# Side-chain swaps in a nanobody against a DUF465 protein

The target is a DUF465 domain-containing protein from Burkholderiales.

Target sequence: MPSPPATTPMDQNLRSANRRLIELRMEHADLDDAIDRLGPQTPEQEFLLHRLKKKRLQLRDQIALLEAASQPDEPA

Starting nanobody, numbered sequentially along the chain: QLQLVESGGGLVQAGGSMRLSCAASGSISGYIVGWHRQAPGKQRELVAAILNANTVYDDSVKGRFTISRDNTKNTVYLQMNSLKVEDTAVYYCARVDLSSGPFWYWGQGTQVTVSS

The two are predicted to dock like this:
């Protein structure tokens, strides 16, 4: 008898975490590209650039935390 | 040529709420769109901006203001709650095109006046 599809709570949590990682990485890539292209610096660009860099750092931290939580067997 | 038209400004009592709208004549998807403000005698400063799912805010408005968008209407909104007299300013919508720029497109501005 073939096994039913993997729809356990653990599998749903892993799929949710993987989806969230993809979203965060896309958001980070959007910010990274914007920060790279936003110069040269004017006062308006400076204020915007400052806030984009702060958000990028927050995303980087969130990604690192979620990556660590998603690797239970590594490295053993 | 891209046009940005702000609306929703006016006079409001301190503690009140107001929503600003910025209607663009072209797409806002994939661009940085934001609100800036200039109070009398001050530099124009960032209030809030949105780039796809990313939103950023000046510390002075965080928790009180919310930026959002409707890509089907090419419109960006600024919901302003718990308004203070120091929020009085001309509010400008801006779209930043990064593809060959940066190129900044500015609206004409809308006055927000918060009375005590």
């Amino acid at each position: 008898m073939p096994s039913p599809p993997a729809t356990t709570p653990m599998d749903q949590n892993l799929r949710s975490a993987n989806r969230r990682l993809i979203e965060l990485r896309m958001e980070h890539a959007d910010l990274d590209d914007a920060i790279d292209r936003l110069g040269p610096q004017t006062p308006e660009q400076e204020f915007l650039l400052h806030r984009l860099k702060k958000k990028r750092l927050q995303l980087r931290d969130q990604i690192a935390l979620l990556e660590a939580a998603s690797q239970p067997d590594e490295p053993a | 040529q891209l046009q940005l038209v702000e609306s929703g400004g006016g006079l409001v009592q301190a503690g009140g709420s107001m929503r600003l709208s910025c209607a663009a004549s072209g797409s806002i998807s994939g661009y940085i769109v934001g609100w800036h403000r200039q109070a009398p005698g001050k530099q124009r400063e960032l209030v809030a901006a949105i780039l796809n799912a990313n939103t950023v805010y000046d510390d002075s408005v965080k928790g009180r203001f919310t930026i959002s968008r409707d890509n089907t209407k090419n419109t960006v909104y600024l919901q302003m709650n718990s308004l203070k007299v120091e929020d009085t300013a001309v509010y400008y919508c801006a779209r930043v095109d990064l593809s060959s720029g940066p190129f900044w497109y500015w609206g004409q501005g809308t006055q927000v006046t918060v009375s005590s």

Every structure and effect described here is predicted, and none is measured.

## Design 1: A53R/L98H

With A53R in CDR2 and L98H in CDR3, predicted affinity decreases sharply. In the starting binder, Ala53 rests against target Glu27, while Leu98 lies across target Ala34, Arg37 and Leu38. The variant has no reliable placement on the target. A polar ring may suit that largely aliphatic patch poorly, although the long arginine could also be responsible.

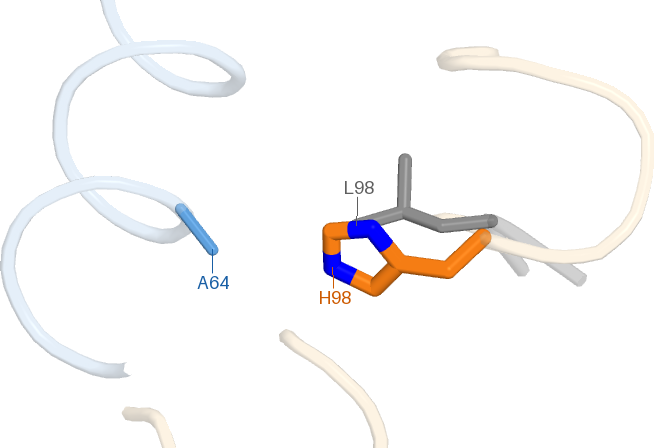
L98H near target Ala64, with the old binder laid onto the new pose, the old side chain gray, the new one orange and the target blue. Throughout, dashed lines are the polar contacts of just the one model drawn; the discussion ignores those that don't recur across predictions.

## Design 2: N54Y/D58S

The CDR2 swaps N54Y/D58S have a negative predicted effect. Binder Asn54 originally hydrogen-bonds to the backbone of target Glu27 and touches target Leu31, and binder Asp58 forms a salt bridge with target Arg51. Tyrosine lacks the compact amide and serine the charge, so either loss could matter, but the new contacts are uncertain.

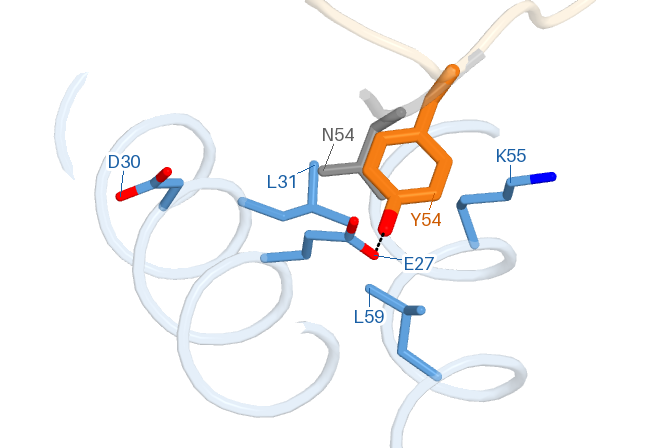
N54Y with target Glu27, Asp30 and Leu31.

## Design 3: N54S/Y57E

Predicted affinity is lower for N54S/Y57E, both in CDR2. Serine may be too short to reproduce the bond from binder Asn54 to the target backbone, whereas the replaced Tyr57 only grazes target Arg51. No dependable pose emerges, but two unlike replacements now suggest that the asparagine has a specific fit.

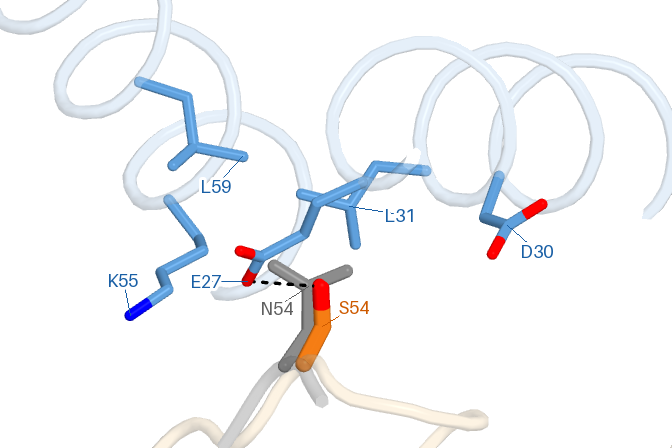
N54S beside target Glu27, Asp30 and Leu31.

## Design 4: N54Y/V56Q

Combining N54Y and V56Q is predicted to diminish binding greatly. Binder Val56, in CDR2, normally nestles against target Arg51, Leu52 and Lys55. Arginine and lysine have hydrocarbon stems that can form a nonpolar surface, for which glutamine is plausibly a poor partner. That would fit a steeper decline than in design 2, though the new geometry is unresolved.

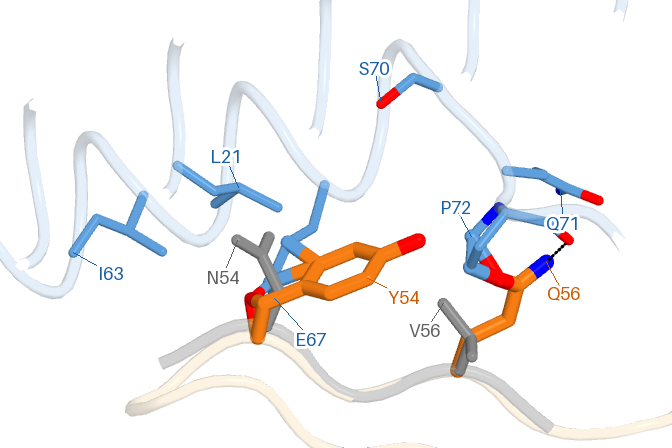
N54Y/V56Q near target Leu21, Ile63 and Glu67, with the old binder overlaid on the new pose.

## Design 5: N52H/V96L

The predicted effect of N52H/V96L is strongly negative. Before the swaps, Asn52 in CDR2 hydrogen-bonds to target Asp30, and Val96 in CDR3 lightly brushes target Leu38 and Leu48. Afterwards the binder cannot be placed with confidence. Both replacements are larger, so a displaced hydrogen bond and crowding are both possible causes.

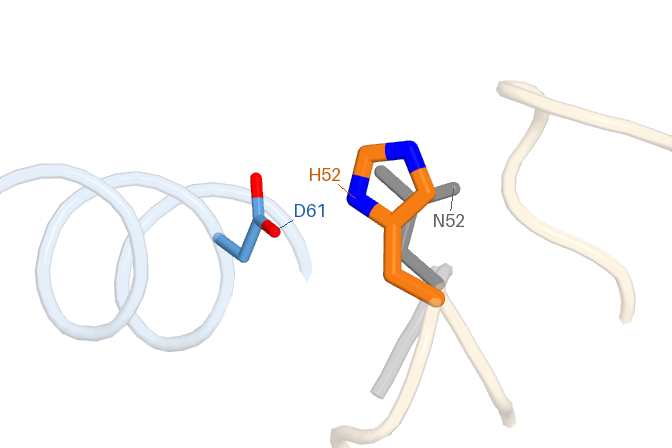
N52H near target Asp61, with the old binder superimposed on the new pose.

## Design 6: D58G/W104Q

D58G/W104Q leaves predicted affinity essentially unchanged, and the starting nanobody remains the running best. Binder Gly58 gives up the salt bridge to target Arg51, and neighboring Asp59 loses its bridge to target Lys54. In CDR3, Trp104 covers target Glu44, Gln45 and Leu48, whereas glutamine only skims the first two. These losses do not explain the neutral result, which suggests that neither original side chain is indispensable.

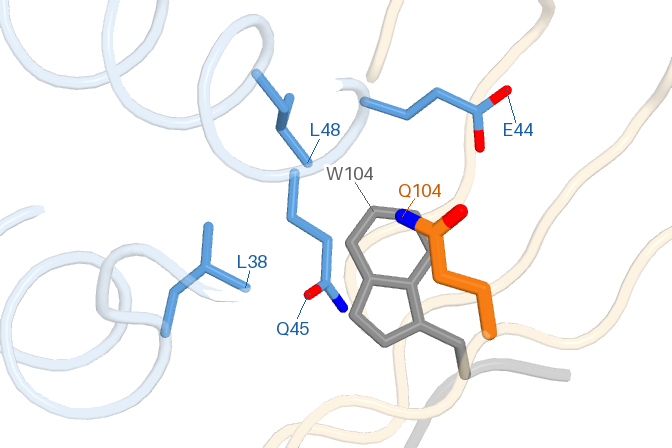
W104Q with target Leu38, Glu44, Gln45 and Leu48.

## Design 7: I32V/Y57G

Predicted affinity is much lower with I32V/Y57G. Ile32 in CDR1 contacts target Leu48, and valine offers one carbon less for that packing. Binder Tyr57 hardly reaches target Arg51, but replacing its ring with glycine could loosen CDR2 itself. Without a trustworthy pose, these explanations cannot be separated.

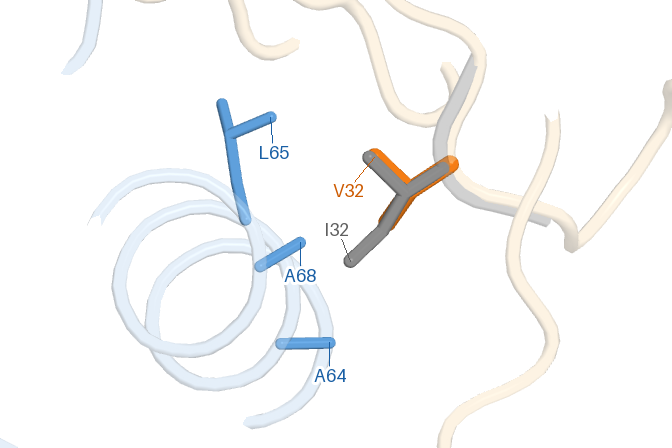
I32V near target Ala64, Leu65 and Ala68, with the old binder laid onto the new pose.

## Design 8: A53G/P102Y

A53G/P102Y brings a large decrease in predicted affinity. Glycine removes the methyl group of binder Ala53, next to target Glu27, and tyrosine replaces the compact CDR3 proline that leans on target Leu38. The resulting arrangement is uncertain. Extra flexibility in one loop or extra bulk in the other may be the cause.

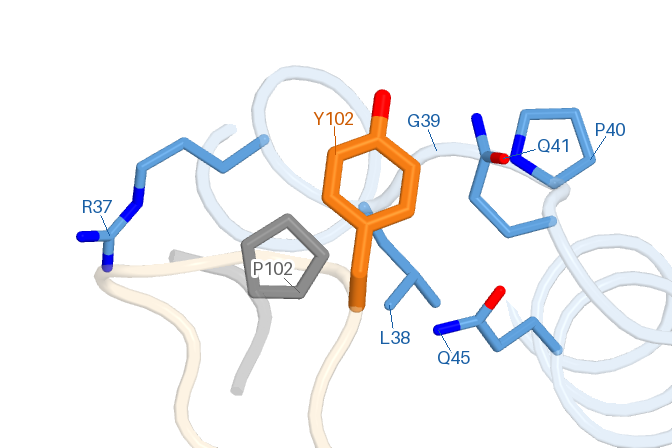
P102Y with target Arg37, Leu38, Gly39 and Gln45.

## Design 9: Y57I/W104K

For Y57I/W104K, the predicted effect is markedly negative. The binder loses the tyrosine at the edge of target Arg51 and the indole over target Glu44, Gln45 and Leu48, and it finds no convincing pose. Since design 6 tolerates losing that indole, lysine's charge or the branched isoleucine in CDR2 seems a likelier problem.

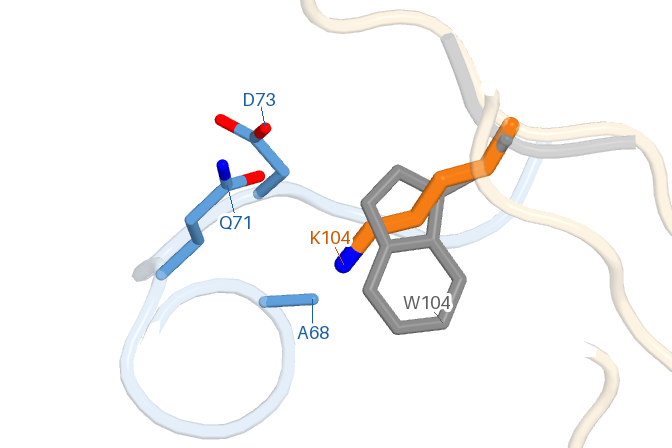
W104K near target Ala68, Gln71 and Asp73, with the old binder overlaid on the new pose.

## Design 10: A53N/V56L

Predicted affinity decreases steeply with A53N/V56L. The original binder residues fit against target Glu27 and the target's Arg51, Leu52 and Lys55 patch, respectively, while their replacements have no reliable contacts. Leucine preserves valine's nonpolar character, so shape may matter at that patch, although the asparagine could equally be at fault.

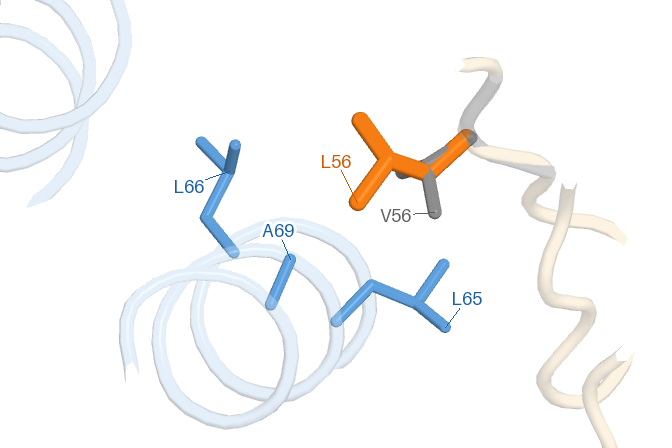
V56L near target Leu65, Leu66 and Ala69, with the old binder superimposed on the new pose.

## Design 11: L98W/P102R

The CDR3 pair L98W/P102R is predicted to diminish binding severely. Binder Leu98 and Pro102 both meet target Leu38, and the leucine also reaches target Ala34 and Arg37. A broad indole and a long cation may overfill this region, though the modelled complex is too uncertain to show it.

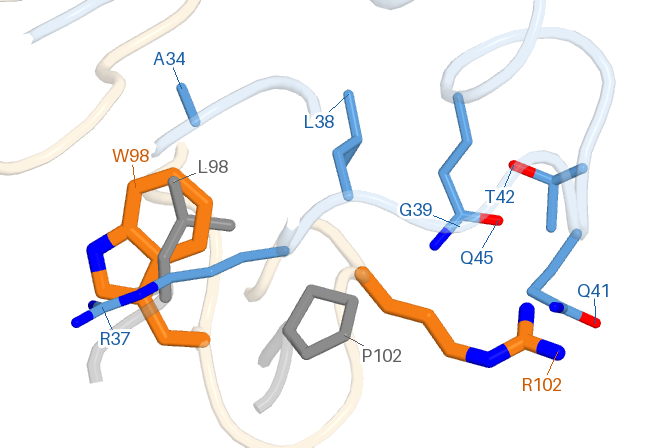
L98W/P102R with target Ala34, Arg37, Leu38 and Gln45.

## Design 12: P102G/W104Y

With P102G/W104Y, predicted affinity increases sharply, and this design becomes the running best. Binder Gly102 trades proline's packing against target Leu38 for a hydrogen bond from its own backbone to target Gln45. Binder Tyr104 no longer covers target Leu48, but stays against target Glu44 and Gln45 and hydrogen-bonds to the Glu44 backbone.

Nearby, binder Gly101 gains a backbone-to-backbone hydrogen bond with target Gly39, and binder Val96 closes onto target Leu48. Glycine's flexibility plausibly lets CDR3 settle against the target, although neither swap is tested alone. The gains apparently outweigh a new approach of like charges, binder Lys62 and target Lys54.

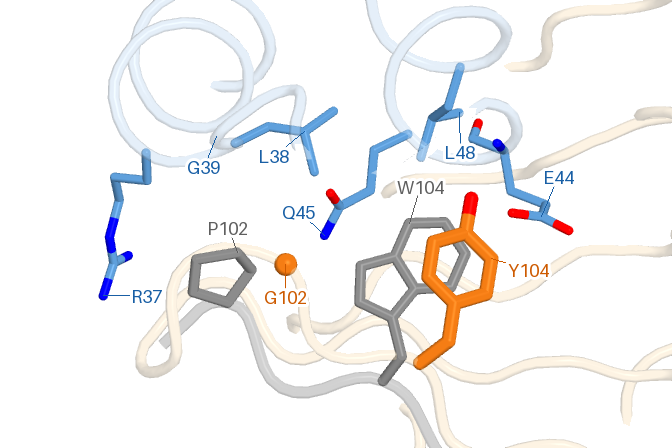
P102G/W104Y with target Leu38, Gly39, Glu44, Gln45 and Leu48.

## Design 13: N52H/L98Q

Added to the new running best, N52H/L98Q has a strongly negative predicted effect. It replaces both the asparagine bonded to target Asp30 and the leucine spanning target Ala34, Arg37 and Leu38, leaving no well-defined pose. Together with designs 1 and 5, this suggests a preference for a small amide at the first site and an aliphatic group at the second.

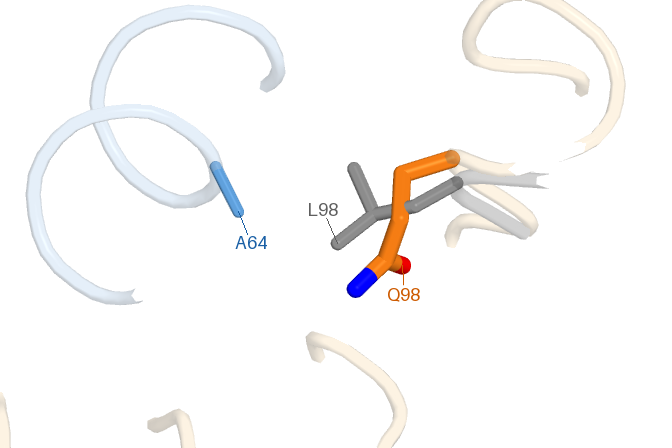
L98Q near target Ala64, with the old binder laid onto the new pose.

## Design 14: N52D/S99Y

Predicted affinity is far lower after N52D/S99Y. Binder Asp52 puts a negative charge beside target Asp30, where asparagine supplies a hydrogen bond, so repulsion is a likely cause. In CDR3, Tyr99 presses against target Arg37, which serine scarcely reaches. However, binder Val96 loses its contact with target Leu48 and binder Gly101 its bond to target Gly39, so a disturbed CDR3 may contribute too.

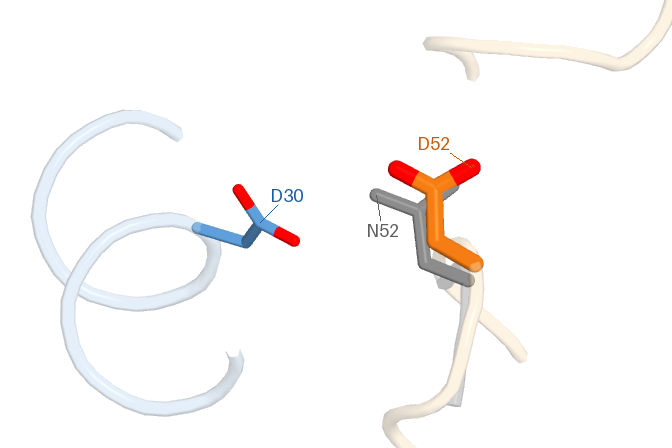
N52D beside target Asp30.

## Design 15: V56W/D58Q

V56W/D58Q is predicted to diminish binding. In the running best, Val56 contacts target Arg51 and Lys55, but the larger tryptophan keeps only Arg51. Binder Gln58 makes no lasting contact in place of the salt bridge to that arginine. Target Lys54 also loses its bridge with binder Asp59, along with its proximity to binder Lys62. Because design 6 tolerates losing the same bridges, poor tryptophan fit is the more plausible explanation.

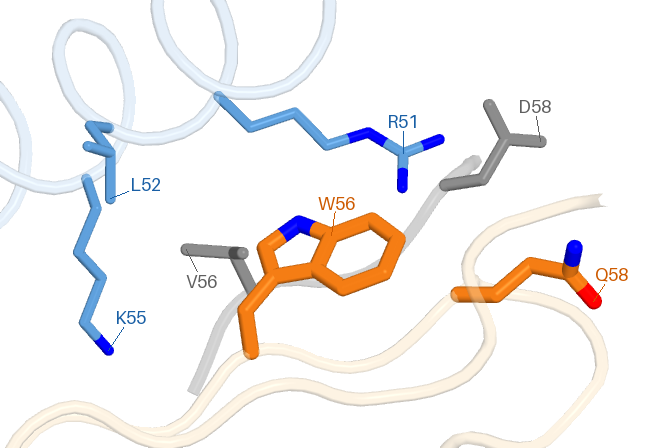
V56W/D58Q with target Arg51, Leu52 and Lys55.

## Design 16: Y57E/Y104F

Predicted affinity stays about level with Y57E/Y104F, and neither swap is carried forward. Binder Glu57, like tyrosine, only brushes target Arg51 and forms no salt bridge. Binder Phe104 loses the hydrogen bond to the target backbone but remains against target Glu44 and Gln45, suggesting that the hydroxyl adds little. The tolerance of Y57E here also points toward N54S as the liability in design 3.

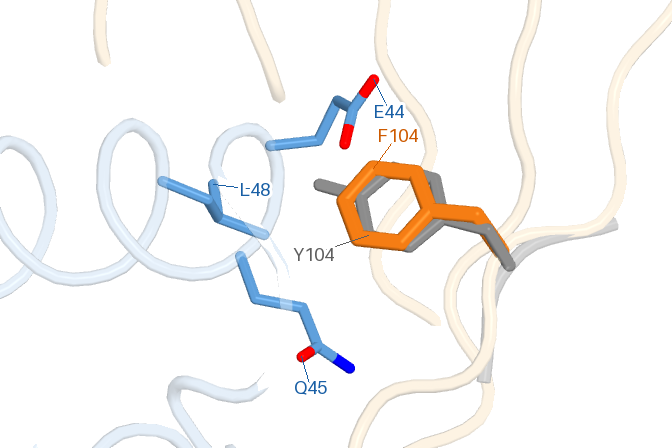
Y104F with target Glu44, Gln45 and Leu48.

## Design 17: A53H/T55V

The CDR2 swaps A53H/T55V are predicted to boost binding, and both join the running best. Binder His53 rests against target Glu27 as alanine does, and binder Val55, like threonine, just grazes target Lys55. The new contact lies elsewhere, between binder Leu51 and target Leu31. A small loop adjustment may improve nonpolar packing, but the contacts do not reveal which swap is responsible.

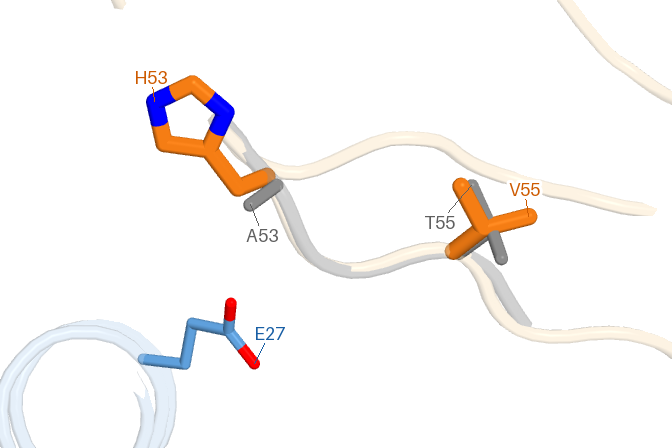
A53H/T55V with target Glu27.

## What this target wants from a binder

The best design overall is design 17, which carries A53H/T55V/P102G/W104Y. Its predicted affinity is much higher than that of the starting nanobody, and its interface is modelled with moderate confidence.

Final sequence: QLQLVESGGGLVQAGGSMRLSCAASGSISGYIVGWHRQAPGKQRELVAAILNHNVVYDDSVKGRFTISRDNTKNTVYLQMNSLKVEDTAVYYCARVDLSSGGFYYWGQGTQVTVSS

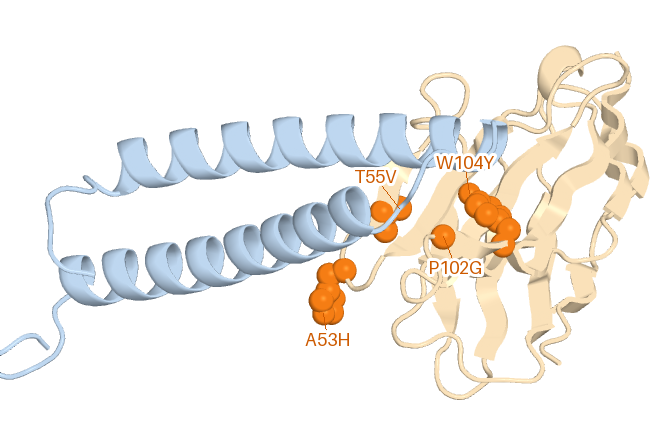
The final complex, with the target pale blue, the binder pale orange and the side chains that differ from the start as orange spheres.

Because all swaps come in pairs, preferences at single positions are inferences. In CDR2, the predictions favor Asn52 and Asn54, small neutral amides that hydrogen-bond to target Asp30 and the target Glu27 backbone. They also favor compact, nonpolar Val56 against target Arg51, Leu52 and Lys55. Histidine at binder position 53 is favored together with Val55, whereas designs with arginine, glycine or asparagine there fare poorly.

In CDR3, the predictions favor Leu98 on the target's Ala34, Arg37 and Leu38 patch, with Gly101 and Gly102 offering backbone hydrogen bonds to target Gly39 and Gln45. Alongside these glycines, either tyrosine or phenylalanine at binder position 104 appears to suit target Glu44 and Gln45.

Other binder residues complete the modelled interface. Ile32 meets target Leu48, and framework Leu46 meets target Phe47, Leu48 and Arg51. Binder Arg44 pairs with target Glu44, and binder Asp59 with target Arg51 and Lys54, though no swap tests these framework residues. The salt bridge from binder Asp58 appears dispensable.

On the binder, the predictions argue against a negative charge at position 52, replacement of Asn54, larger or polar side chains at 56 and 98, and bulk at 102. Glycine or isoleucine at 57 and lysine at 104 also warrant caution. Overall, they favor closely fitting side chains and backbone hydrogen bonds over added bulk or charge.